Client: The target is an XRE family transcriptional regulator: MQKLTKKQKLRKQELKPKTKLRKERKKHELTTVFMADLIGLKDRRQYEQKESGKAPFHDYEISIISNYFHKTESELFF

The starting nanobody is: QVQLVESGGGLVQVGGSLRLSCVVSGSISPNAALGWYRQAPGKRREMVADILGGGLTKYAGSVKGRFTISRDNAKKTSYLQMNNVKPEDTGVYYCRLVSIRDYWGQGTQVTVSS

In silico complex, binder last:
């Protein structure tokens, strides 16, 4: 059993599924391929990992998504 | 400074066609998402079409099949081809660029007459 680093423990505790974002995306009938393209990701699976809380969004990705939907970062990510 | 300048608006007969252009100037990524929005008098500004840096497009249901968005990255220009226009297409059309900042043009008027 591999011991988690302090960083890994913090991510596991605090990096959560972005359920508000997923709801907003589905309301607009957008695919994860569309979202990946919007923030410059090559692969929809990279976006899916971020939306499900398995990987973090970068600050510029948060800004672009927030602007696209006309919603605050709090309304979508927190 | 980034500026967006729309052109091509005007009067068009019902069933006719019109092509809008939006030229982007300034220091920005040429691959930023571009869009067209519109606002009729007394109504909220609504999305018409988006075209992303990778080429994916999205259309409002009310314009799907009639309008086509395209882009020419060499000219830093977005186009909205409006075919088979209807009275409800009347409004001010705004070009939009979505980046870490949100940029809008001043708008161009489209009026559909019978």
């Amino acid at each position: 059993m591999q011991k988690l680093t302090k960083k890994q423990k913090l991510r596991k505790q605090e990096l959560k599924p972005k359920t508000k974002l997923r709801k907003e995306r589905k309301k607009h009938e957008l695919t994860t391929v569309f979202m990946a393209d919007l923030i410059g990701l090559k692969d929809r699976r990279q976006y899916e990992q971020k939306e499900s809380g398995k990987a973090p969004f970068h600050d510029y990705e948060i800004s672009i998504i927030s602007n696209y939907f006309h919603k605050t970062e709090s309304e979508l990510f927190f | 400074q980034v500026q967006l300048v729309e052109s091509g608006g005007g009067l068009v007969q019902v069933g006719g066609s019109l092509r809008l252009s939006c030229v982007v100037s300034g220091s920005i990524s040429p691959n930023a998402a571009l869009g067209w929005y519109r606002q009729a008098p007394g109504k909220r500004r609504e999305m018409v079409a988006d075209i992303l840096g990778g080429g994916l497009t999205k259309y409002a249901g009310s314009v799907k099949g009639r309008f086509t968005i395209s882009r020419d990255n060499a000219k830093k220009t977005s186009y909205l081809q409006m075919n088979n226009v209807k009275p409800e297409d009347t409004g001010v059309y705004y070009c939009r660029l979505v980046s870490i900042r949100d940029y809008w043009g001043q708008g161009t008027q489209v009026t559909v007459s019978s």

Where do they meet?

Consultant: On a mostly helical target surface including F34, D37, L38, Y60, N67 and Y68, with loop residues such as H70. All structures and binding effects here are a prediction model's presumably sensible estimates, not measurements.

Client: What about T57N with R101M in the binder? The old residues only graze target F34 and N67, respectively.

Consultant: This variant is expected to be a weaker binder. Neither replacement keeps a steady contact, and binder D50 and K58 lose interactions with target Y68 and H28, suggesting an indirect effect.

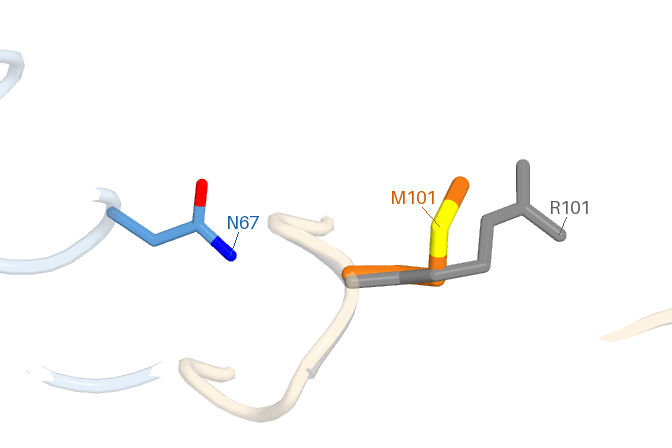
R101M near target N67, with the old side chain gray, the new orange and target residues blue. Dashes in these pictures mark polar contacts in a single prediction; some don't hold up in repeat predictions, and the text doesn't count them.

Client: And G55K with V98T? G55 brushes target D37, while V98 rests against target N67 and Y68.

Consultant: Expect a much weaker binder. No reliable placement emerges, so the cause is uncertain, though polar threonine may suit that aromatic neighbor less.

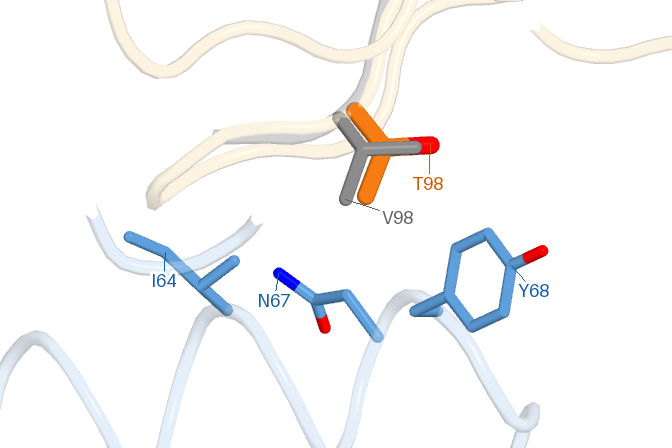
V98T beside target I64, N67 and Y68.

Client: G55N with L56I? Next to G55 in CDR2, L56 lies against target V33, F34 and D37.

Consultant: Predicted binding is about the same, so the parent sequence stays. Both positions keep their contacts, isoleucine presumably supplying a similar hydrophobic surface.

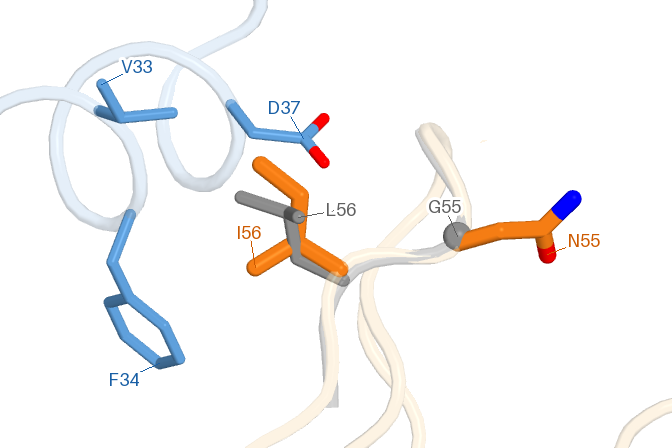
L56I and G55N with target V33, F34 and D37.

Client: L52Y with T57M? L52 nestles against target F34, D37 and L38; T57 skims F34.

Consultant: A far weaker binder is expected, with no dependable pose. Tyrosine may be too bulky here, but T57M could contribute.

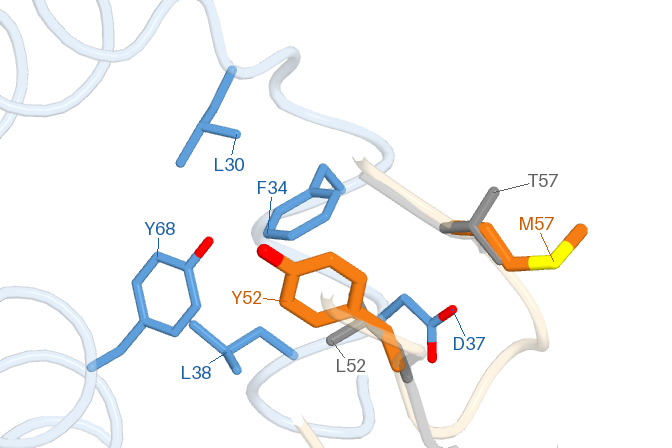
L52Y and T57M overlaid on the parent pose, with target L30, F34, D37, L38 and Y68.

Client: G54F with L56A? G54's backbone hydrogen-bonds to target D37, and L56 covers target V33, F34 and D37.

Consultant: This is expected to be a stronger binder and becomes the parent sequence. F54 lies across target D37, G40, L41 and K42, and binder positions 53 through 56 all make backbone hydrogen bonds to D37. The ring adds buried surface, while alanine may let the loop settle around the carboxylate; either could drive the gain.

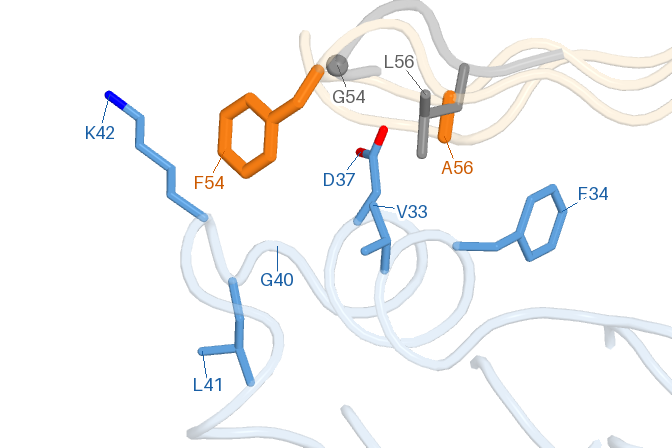
G54F and L56A with target V33, F34, D37, G40, L41 and K42.

Client: A33L with S99T? A33, in CDR1, just reaches target L38; S99, in CDR3, bonds through its backbone to target N67.

Consultant: The prediction is a weaker binder. L33 meets target L38 and Y68 and T99 keeps the bond, but binder A56 loses target F34 and binder V98 loses target N67. Added bulk may displace neighbors.

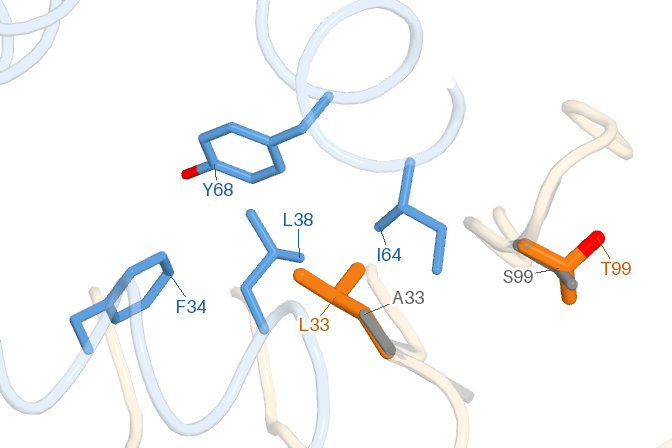
S99T and A33L with target F34, L38, I64 and Y68.

Client: F54Y with S99E? F54 covers target D37 and G40 through K42, and S99 has that N67 bond.

Consultant: That pair is expected to bind more weakly. Y54 adds a hydrogen bond to target G40's backbone and E99 retains its bond, yet binder I100 loses target S63. Perhaps glutamate unsettles CDR3.

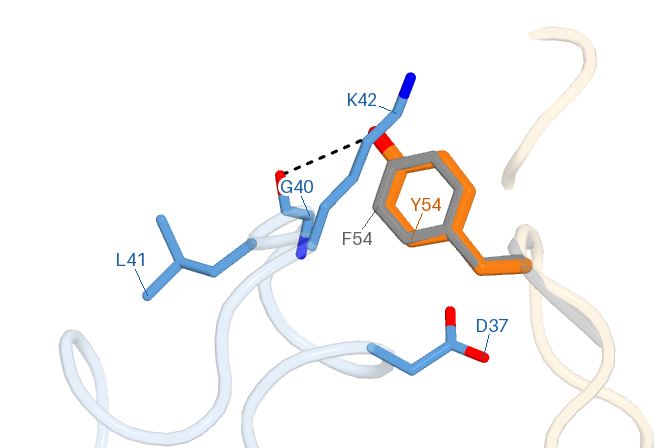
F54Y against target D37, G40, L41 and K42.

Client: L52I with G55L? L52 contacts target F34, D37 and L38; G55's backbone now bonds to D37.

Consultant: It is predicted to be a much weaker binder, without a credible pose. Isoleucine's branching near the backbone, or leucine's bulk replacing glycine, might distort the loop.

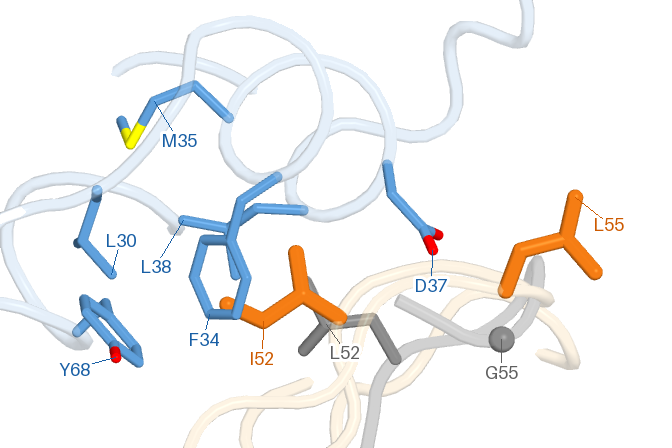
L52I and G55L overlaid on the parent pose, with target F34, D37, L38 and neighbors.

Client: F54V with T57N? F54 spans target D37 and the G40 loop; T57 hardly meets target F34.

Consultant: Expected binding is far weaker, and the placement is unresolved. Valine may be too short to replace the ring, although T57N also appears in an earlier setback.

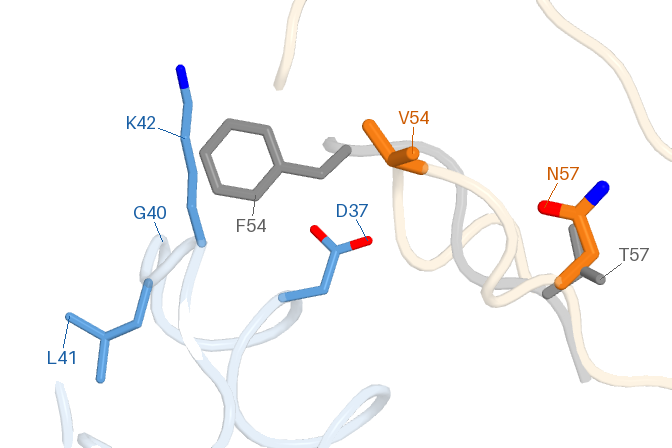
F54V and T57N overlaid on the parent pose, with target D37, G40, L41 and K42.

Client: G53Q with A56G? Both backbones bond to target D37, and A56 also leans on target F34 and D37.

Consultant: This one is modelled as a weaker binder. The bonds survive, but G56 loses the packing, so alanine's methyl group probably matters.

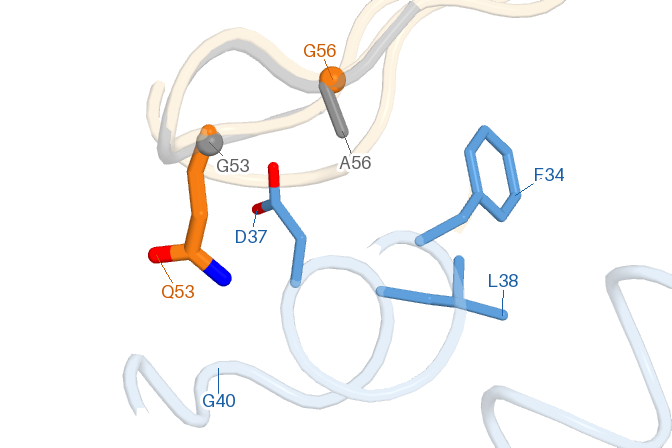
A56G and G53Q with target F34, D37, L38 and G40.

Client: L52A with I100V? L52 touches target F34, D37 and L38; I100 touches target Y60 and S63, its backbone bonding to N67.

Consultant: A stronger binder is expected, and both changes enter the parent sequence. A52 touches only D37, V100 keeps the same partners, and binder K58 regains a bond to target H28's backbone. The contacts explain little, though trimming may relieve crowding.

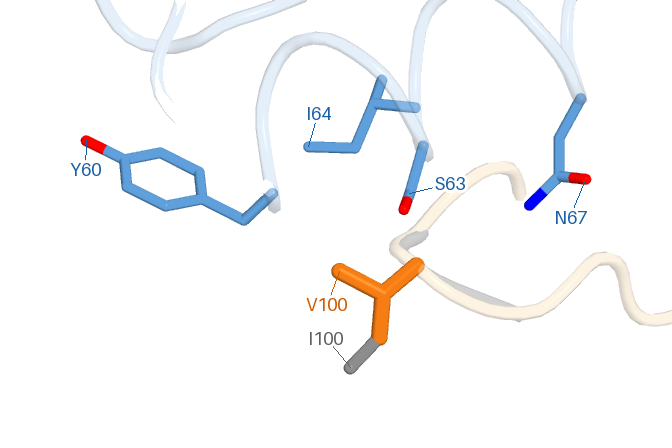
I100V with target Y60, S63, I64 and N67.

Client: F54W with G55R? Both backbones hold target D37, with F54's ring on the G40 loop.

Consultant: The variant is expected to be a far weaker binder. It cannot be placed confidently; two larger side chains may overfill this turn.

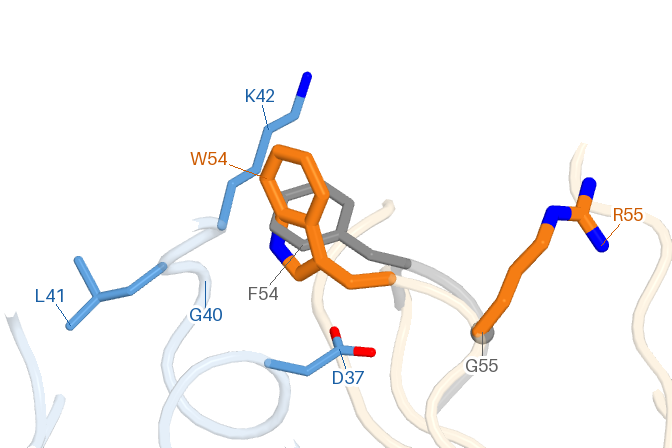
F54W and G55R overlaid on the parent pose, with target D37, G40, L41 and K42.

Client: F54M with V98M? That replaces the same ring, plus the valine against target N67 and Y68.

Consultant: Predicted binding weakens. M54 loses target L41, M98 loses N67, and binder V100 loses target Y60 and its N67 bond. Although binder D102 gains a bond to N67, the longer residue at 98 may push CDR3 out of position.

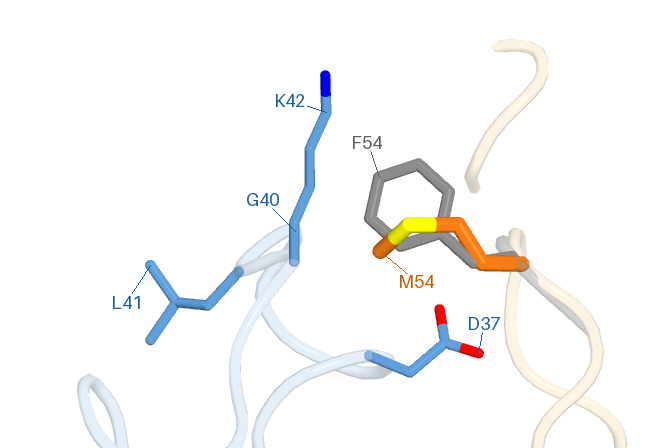
F54M with target D37, G40, L41 and K42.

Client: A52Y with T57N? A52 contacts target D37, and T57 grazes target F34.

Consultant: A much weaker binder is predicted, with no trustworthy pose. Crowding at 52 again seems plausible, but both tyrosine variants also change T57.

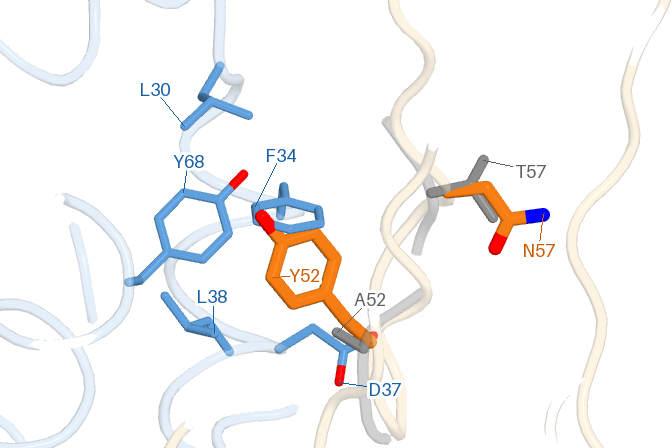
A52Y and T57N overlaid on the parent pose, with target L30, F34, D37, L38 and Y68.

Client: A33L with D102E? A33 brushes target L38, and D102 sits against target N67.

Consultant: This is expected to be a stronger binder, and both changes carry forward. L33 contacts target F34, L38 and Y68, while the longer E102 keeps N67 and hydrogen-bonds to target H70. Leucine may fit this hydrophobic patch now that binder 52 is smaller, though its partner change also differs from before.

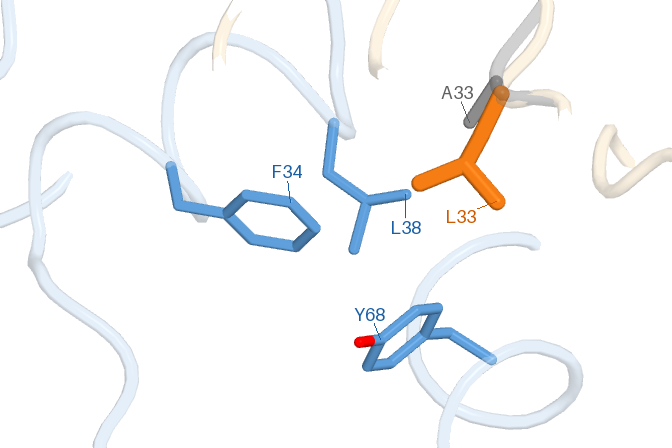
A33L with target F34, L38 and Y68.

Client: A52V with R96Q? A52 touches target D37; R96 lies against target Y68 and bonds to H70 and the backbones of N67 and Y68.

Consultant: Expect a far weaker binder, its position uncertain. Shorter, neutral glutamine probably cannot reproduce arginine's bonds, and valine may crowd binder L33.

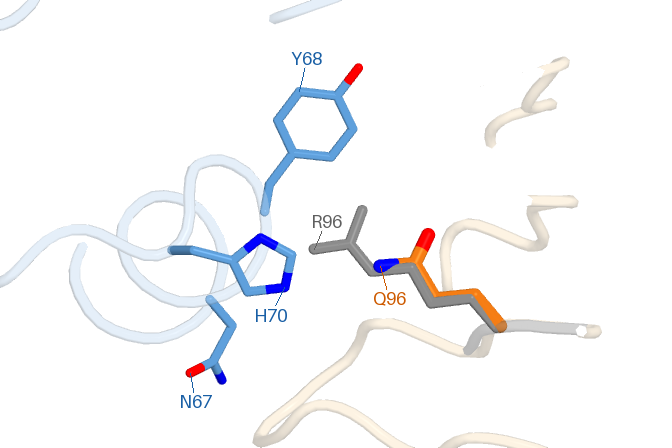
R96Q overlaid on the parent pose, with target N67, Y68 and H70.

Client: Which design comes out best?

Consultant: The one carrying A33L, L52A, G54F, L56A, I100V and D102E. It has a confidently modelled interface and is expected to be a much stronger binder than the start: QVQLVESGGGLVQVGGSLRLSCVVSGSISPNALLGWYRQAPGKRREMVADIAGFGATKYAGSVKGRFTISRDNAKKTSYLQMNNVKPEDTGVYYCRLVSVREYWGQGTQVTVSS

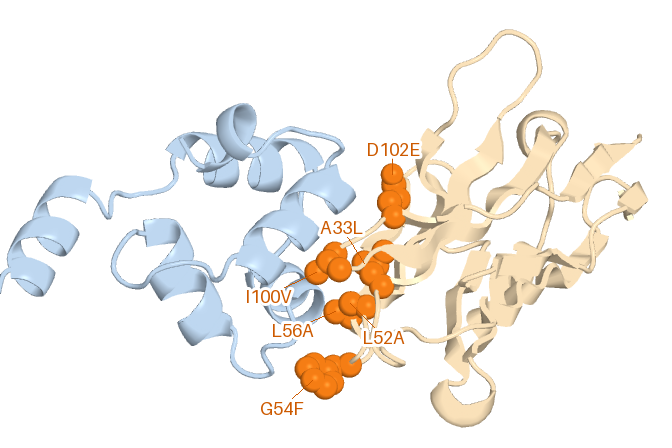
The final complex, target pale blue and binder pale orange, with changed side chains as orange spheres.

Client: What does this target want from a binder?

Consultant: The predictions favor a CDR2 backbone that wraps target D37, with phenylalanine at 54 covering the adjoining target loop and small residues at 52, 53, 55 and 56, preferably alanine over glycine at 56. Alongside A52, they favor leucine at binder 33 against target F34, L38 and Y68. Binder D50 bonds to that tyrosine, and binder K58 forms a salt bridge with target E29.

In CDR3, they favor arginine at 96 and glutamate at 102 for hydrogen bonding, compact valines at 98 and 100, and backbone bonds from 99 and 100 to target N67.

They disfavor variants with tyrosine or beta-branched residues at 52, long side chains at 55, or replacements of F54, T57, R96, V98 or S99. Because the changes come in pairs, each single-position preference remains an inference.